# Reading the interface of a minibinder, edit by edit

The target was a DUF3347 domain-containing protein from Chitinophagaceae.

Target sequence: MRKYMAIAALAILTSCGGSSENTPAQEAKKDEPLTQTKNSSDFNVKFTDLLNNYYHLKDAFVLSNSDMATSSASLLVTSADGLKLDEVKADSSIVEMAKGYLQTVSSEAKALGQEKDIEAKRKSFQIISDAMYDLVRTVRFDKDVVYHQFCPMAFNDAGAYWLSATADVKNPYFGRKMLTCGEVKDSIDFRGK

Starting binder sequence: SDEGVEPDELARRKALRAKIAPILKRMFSKNPNGKALFDRTVAAMYAMDADDLELLLDMLRAR

The two are predicted to dock like this:
Amino acid sequence: MRKYMAIAALAILTSCGGSSENTPAQEAKKDEPLTQTKNSSDFNVKFTDLLNNYYHLKDAFVLSNSDMATSSASLLVTSADGLKLDEVKADSSIVEMAKGYLQTVSSEAKALGQEKDIEAKRKSFQIISDAMYDLVRTVRFDKDVVYHQFCPMAFNDAGAYWLSATADVKNPYFGRKMLTCGEVKDSIDFRGK
Amino acid sequence: SDEGVEPDELARRKALRAKIAPILKRMFSKNPNGKALFDRTVAAMYAMDADDLELLLDMLRAR
């Protein structure tokens, strides 16, 4: 078997042009966008609607208002189911991760709306909040700042997170009972990047 | 509901709802499902006391 593999190797070498490309993306690129380009204006409009429905759900828990939570969760499901992540210009693996987080938001918001007890609704809200945090970062939402806030006393001192449009703390796990309990742990700001 | 609410408390609730409703209407008008959210939030406000309504107003104004 000496079938002239050298000829095949020659053809490979003839096409060797791109092998030495100096795209040295080899070092830590923590500020590199997860997407290759900025999000479109149309995507930002729909994602802002999703975020606003999430923030109204958070506000319902700050008010300890179960009916407002159910209504806001229903609208969150609608905006989550209507958001098309295939429009995100990113690696397919990033888009698939974002789809997973978005599915978690939709399914947990449905479960939240079926729960009768506000503390059970708050457990679903914690799951929604964590998925929203991952989603905002994965799509690199670049329209507004998103604050990641934390209360260490939530759920019998297990601690729990939420997202806020503002840096001031209004606690959704205790409402008025401990309204300012918590701190800003992180701010997500992709504007101008 | 407003039924059985003391007059001073009722006046405060009505004043706060009058301030909140236009903010919600303008804010939600930019969302695809904003009318439904507006209607449901307005309905939920009738279960809120004046302290809750004031907190809601503060949160809306901060955004």

Nothing was measured at the bench; all structures and binding effects are model predictions.

## The binder's second helix and the loop before it

The first design made the binder edits F28D+N33W+T41W+L56Y. Beforehand, F28 rested on target H56, N33 grazed target D49, N53 and T78, T41 had no lasting contact, and L56 lay against target L63. Tighter binding was computed, and this design became the current lead.

W33 now covered target H56 and L75, W41 spanned target H56, M68, S71 and S72, and Y56 reached target M68 as well as L63. D28 made no stable contact. The larger aromatic side chains probably buried more surface, although this comparison could not apportion the credit.

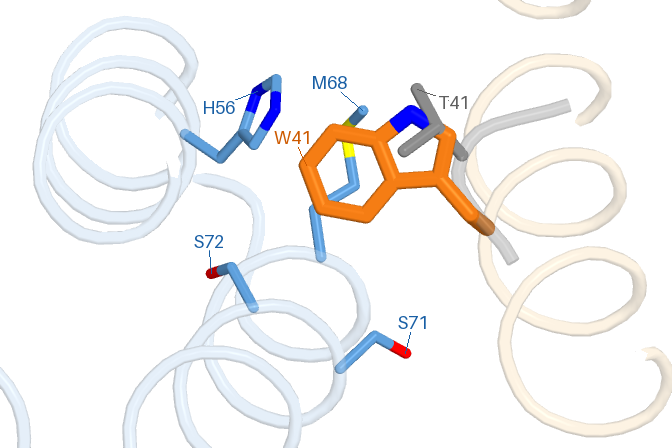
T41W beside target H56, M68, S71 and S72, with the old side chain gray, the new one orange and target residues blue. Each close-up shows one of several predicted models, with close polar atoms joined by dashes; the text follows the consensus of the predictions, so the two can differ.

Next came N31F+W33N+W41T+E54Q. In the current lead, N31 brushed target D49, both tryptophans touched target H56, and E54 had no steady partner. Modelled binding held roughly level, and the edits were not kept.

N33 retained only target L75 and T41 scarcely reached target M68, but F31 settled against target T48, D49 and N52, and binder D28 hydrogen-bonded to target H56. These gains may have offset the missing tryptophans.

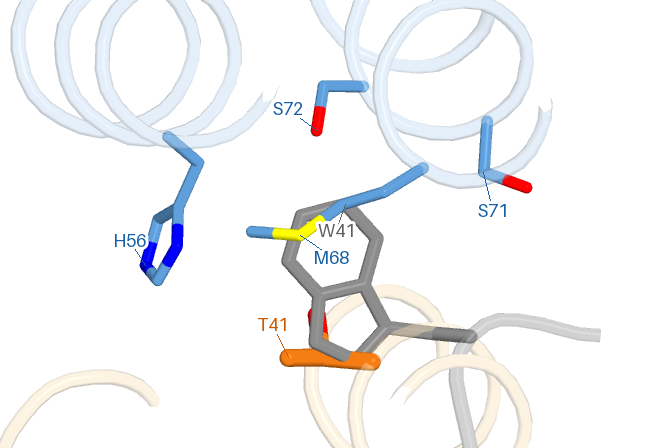
W41T with target H56, M68, S71 and S72.

## Along the binder's third helix

L37V+D52P+M59R+R63G altered L37, which touched target S71 and L75, and M59, which lay on target D59, V62, L63 and K170. It also replaced D52 and R63, salt-bridge partners of target R176 and D59, respectively. The predicted outcome was a greatly destabilized complex.

The binder could not be placed reliably, so its new contacts were unknown. Proline may have disturbed the helix, or arginine may have suited the methionine's partly nonpolar site poorly.

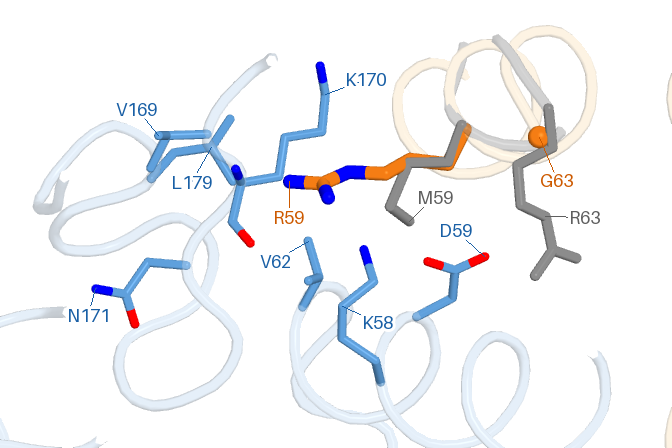
M59R+R63G overlaid on the current lead's pose, near target D59, V62, K170 and L179.

In N31H+D52V+L55F+Y56I, the edits fell on N31 near target D49, D52 paired with target R176, and Y56 on target L63 and M68. L55 had nestled among target V62, L63, K170, R176 and L179. In silico, affinity fell sharply.

Again, no trustworthy arrangement emerged. A rigid phenyl ring might have crowded the leucine's site, and valine could not form a salt bridge, but neither effect was isolated.

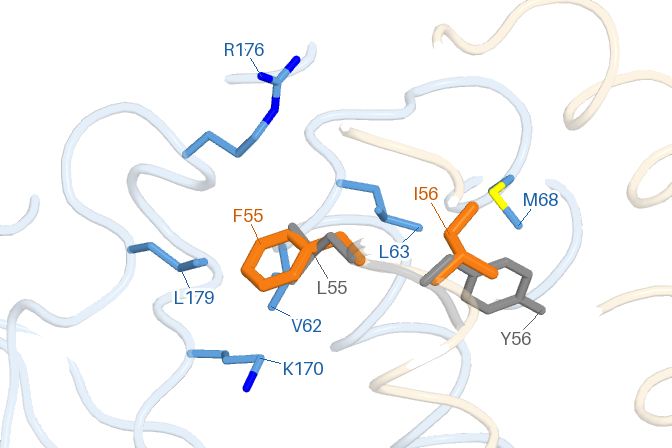
L55F+Y56I overlaid on the current lead's pose, with target V62, L63, M68 and R176.

R40K+W41H+L55A+R63K changed R40, which skimmed target S71, and the broadly packed W41 and L55. It also replaced R63, which engaged target Y55, H56 and D59. With these edits, the binder was predicted to hold far more loosely.

Its pose shifted. H41 kept only target M68, A55 only target R176, and K63 only the salt bridge to target D59. Shrinking side chains on two helices at once probably removed too much packing.

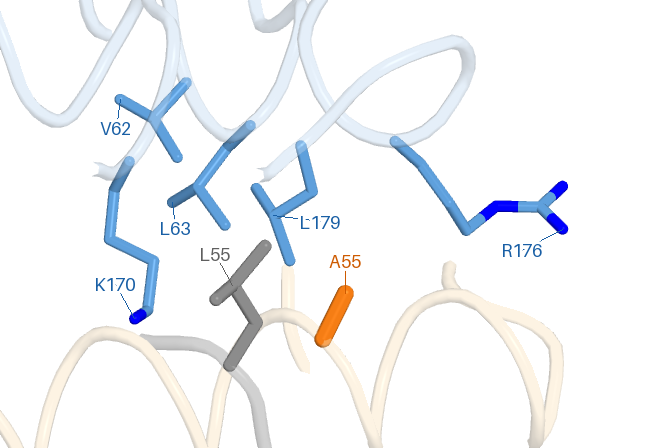
L55A with target V62, L63, K170, R176 and L179.

Before M27H+N31G+D49Q+M59S, M27 leaned on target H56, N31 grazed target D49, the binder's own D49 paired with target R176, and M59 covered the patch around target V62 and L63. Much weaker binding was computed.

H27 and G31 made only glancing contacts, and both Q49 and binder D51 lacked the earlier salt bridges. S59 hydrogen-bonded to target D59, which seemed poor compensation for the lost packing and charge pairing.

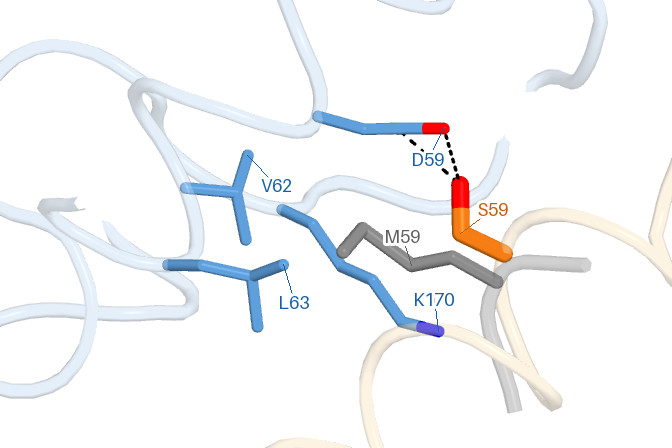
M59S with target D59, V62, L63 and K170.

## The target surface from V62 to L75

L37A+W41T+D51E+A62E edited L37 and W41, which shared target S71, along with D51, paired with target R176, and A62, just reaching target T166. According to the model, binding stayed about level, so the current lead remained.

A37 kept target L75, T41 only brushed target H56 and S71, and E51 preserved the salt bridge while adding packing. E62 lay on target T166 and paired with target K170, despite the like charge of target D168 nearby. Gains on the third helix may have balanced losses on the second.

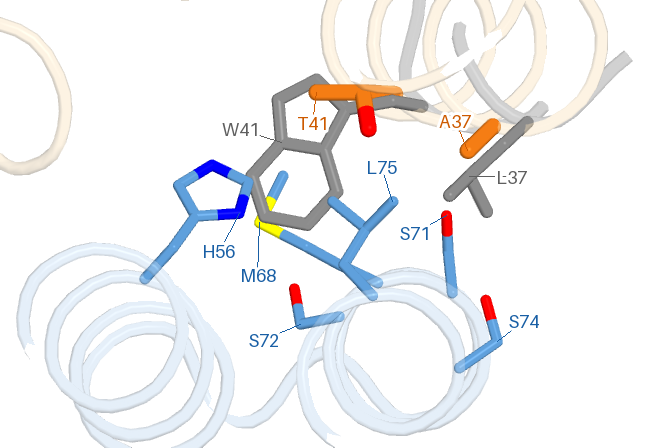
W41T+L37A with target H56, M68, S71, S72 and L75.

W41Y alone exchanged the ring lying across target H56, M68, S71 and S72. The complex was predicted to be essentially as stable, and tryptophan stayed.

Y41 lost target H56 but kept the other partners and hydrogen-bonded to target S72. An aromatic ring bearing a hydroxyl apparently suited this mixture of methionine and serines about as well.

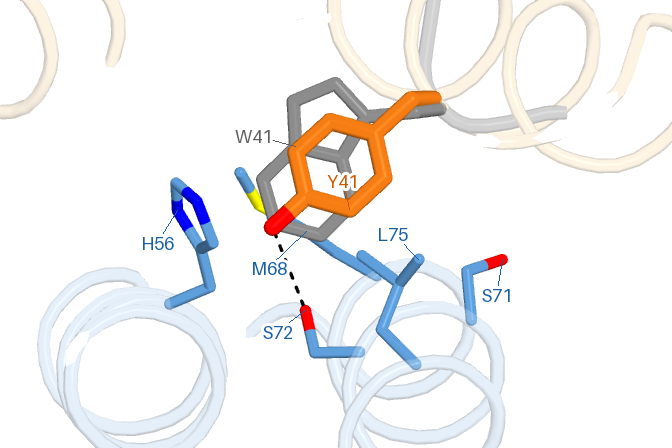
W41Y with target H56, M68, S71, S72 and L75.

L55E put a carboxylate where leucine had touched target V62, L63, K170, R176 and L179. The calculation pointed to lower affinity.

E55 formed a salt bridge with target K170 but lost target V62 and R176. Despite its basic neighbours, this site seemed to prefer nonpolar packing. Lysine and arginine have hydrocarbon stems that can accommodate leucine, whereas partly burying a charge costs favorable interactions with water.

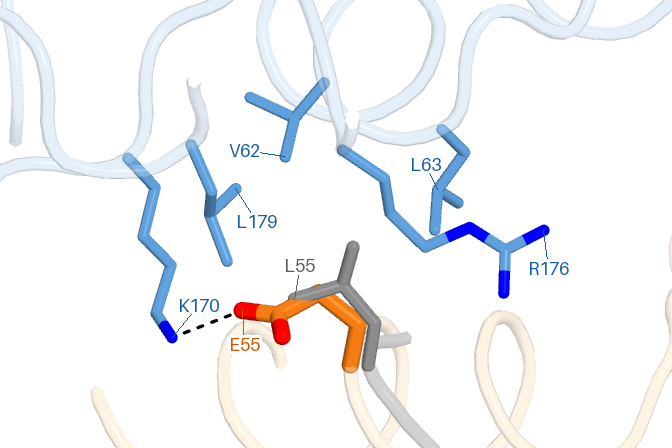
L55E with target V62, L63, K170, R176 and L179.

W41L+D52I+Y56M+R63T replaced two aromatics on target M68 and two residues salt-bridged to target R176 and D59. The resulting binder was expected to bind much more loosely.

L41 touched only target M68, M56 only target L63, and I52 met target R176 without charge pairing. T63 had no lasting partner. Binder W33, L37 and M48 also lost contacts, suggesting that small losses accumulated across the interface.

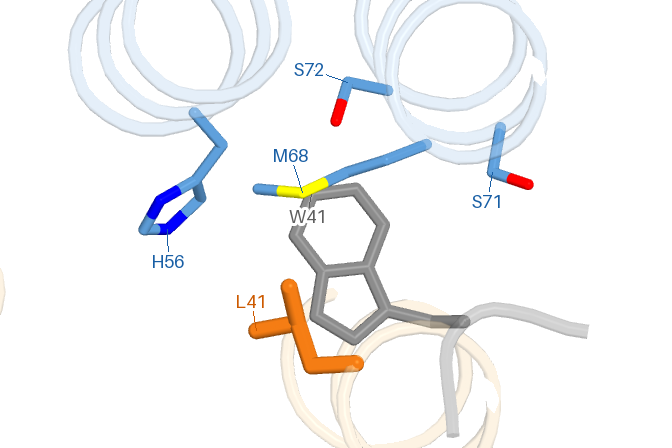
W41L with target H56, M68, S71 and S72.

## The binder's loops and the surroundings of target H56

W33N by itself edited the loop residue covering target H56 and L75. Computed binding was weaker.

N33 merely skimmed target L75 and T78, and binder W41 lost target S71 and S72. The loop tryptophan therefore probably supplied its own packing while helping to seat the other ring.

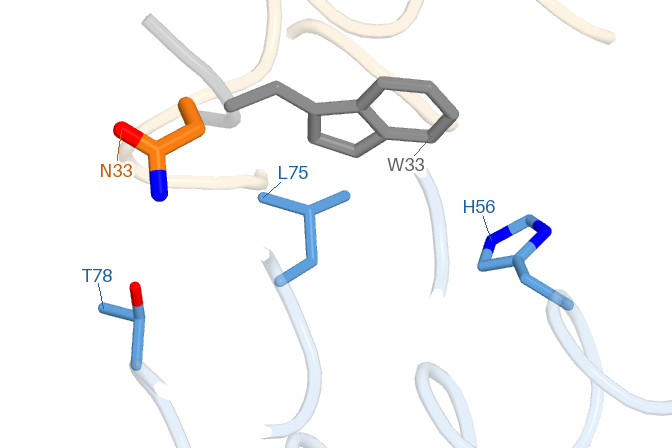
W33N with target H56, L75 and T78.

W33F+A44W+M48E+L55W changed that same loop residue, A44 and M48 on target M68, and L55 in its site by target V62 and L63. Modelled binding dropped steeply.

No dependable pose was available for reading contacts. Tryptophan may have been too bulky at binder position 44 or 55, and glutamate may have been a poor neighbour for target M68.

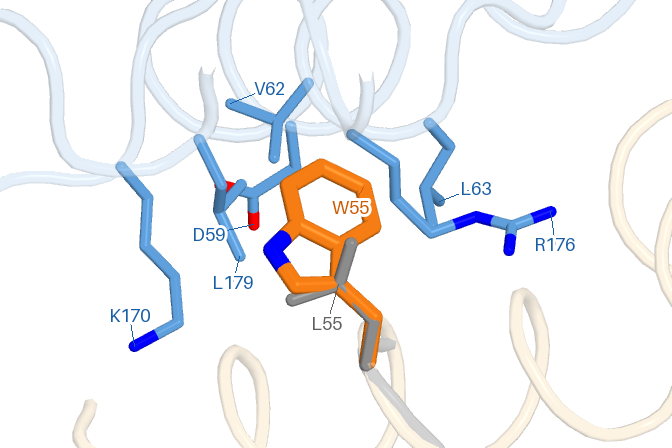
L55W overlaid on the current lead's pose, with target V62, L63, K170, R176 and L179.

R63V replaced the binder's terminal arginine, which rested on target Y55, hydrogen-bonded to target H56 and formed a salt bridge with target D59. The edit was predicted to stabilize the complex, and this design became the current lead.

V63 made no persistent contact with the target, so the contacts did not explain the gain. Possibly the cost of immobilizing and dehydrating a terminal arginine had outweighed its interactions.

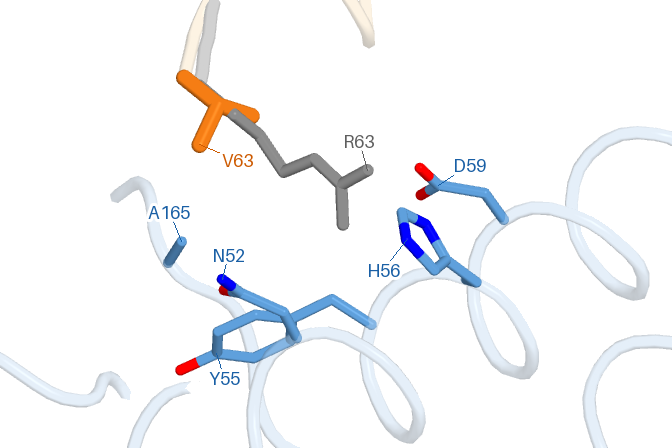
R63V with target N52, Y55, H56, D59 and A165.

With V63 in place, M27E edited the first-helix methionine lying against target H56. In silico, affinity declined.

E27 found no steady partner, and binder L37 lost target S71. Methionine's flexible, nonpolar chain probably covered the histidine ring in a way that a water-seeking carboxylate did not.

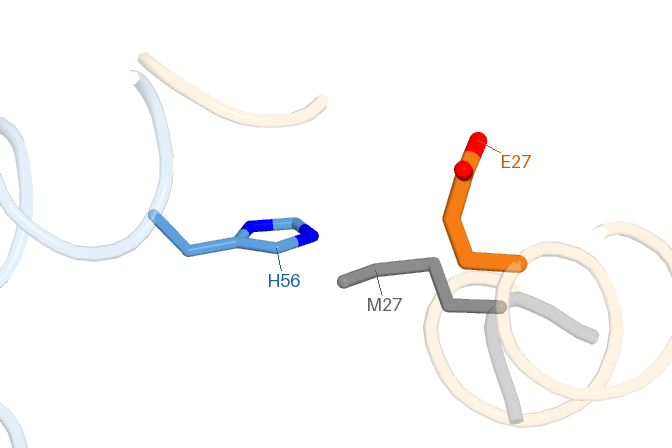
M27E with target H56.

W41T, on its own, replaced the ring spanning target H56, M68, S71 and S72. The binder was predicted to hold more loosely than the current lead.

T41 had no stable contact, and binder M48 lost target M68. Threonine was probably too short to cover this patch, which suggested that companion edits had compensated when W41T appeared in designs with little predicted change.

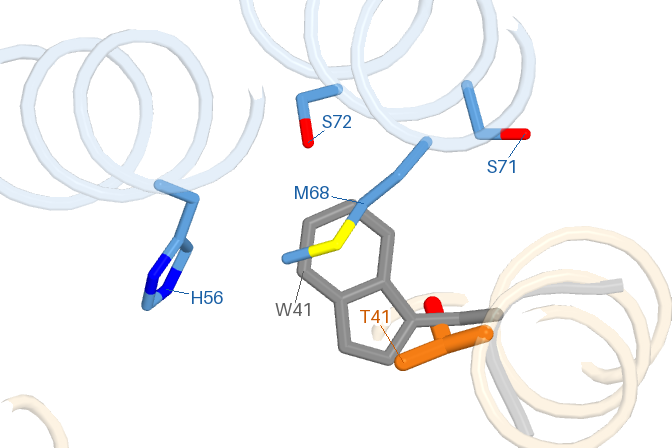
W41T with target H56, M68, S71 and S72.

## The interface as a whole

The best design carried F28D+N33W+T41W+L56Y+R63V. It was predicted to bind far better than the starting binder, with a confidently modelled interface.

Final binder sequence: SDEGVEPDELARRKALRAKIAPILKRMDSKNPWGKALFDRWVAAMYAMDADDLELYLDMLRAV

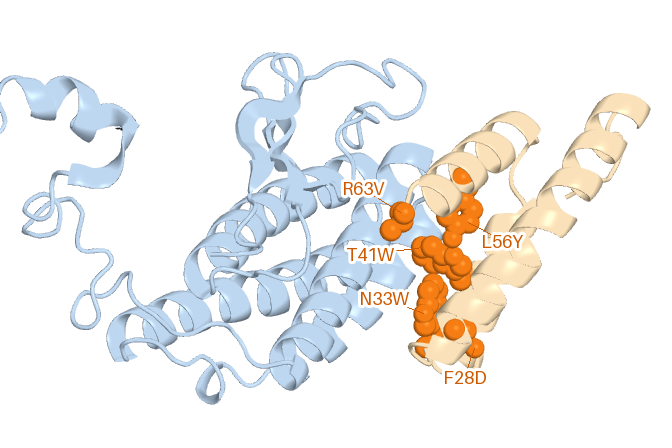
The final complex, with the target pale blue, the binder pale orange and side chains that differ from the start as orange spheres.

The predictions favored broad, largely nonpolar coverage of target H56, M68, S71, S72 and L75. On the binder, that meant methionine at 27, tryptophan at 33, and tryptophan or tyrosine at 41, flanked by L37, A44 and M48. Around target V62 and L63, they favored leucine at binder position 55, with Y56 and M59 alongside and binder D49, D51 and D52 pairing with target R176. Support for those neighbours came only from contacts and combined edits.

The predictions argued against glutamate at binder positions 27 and 55, and against small polar residues at 33 or 41 without compensation elsewhere. Every design that replaced L55 fared worse in the model, although only glutamate was tried alone. At binder position 63, valine was favored over arginine, so that salt bridge to target D59 appeared dispensable.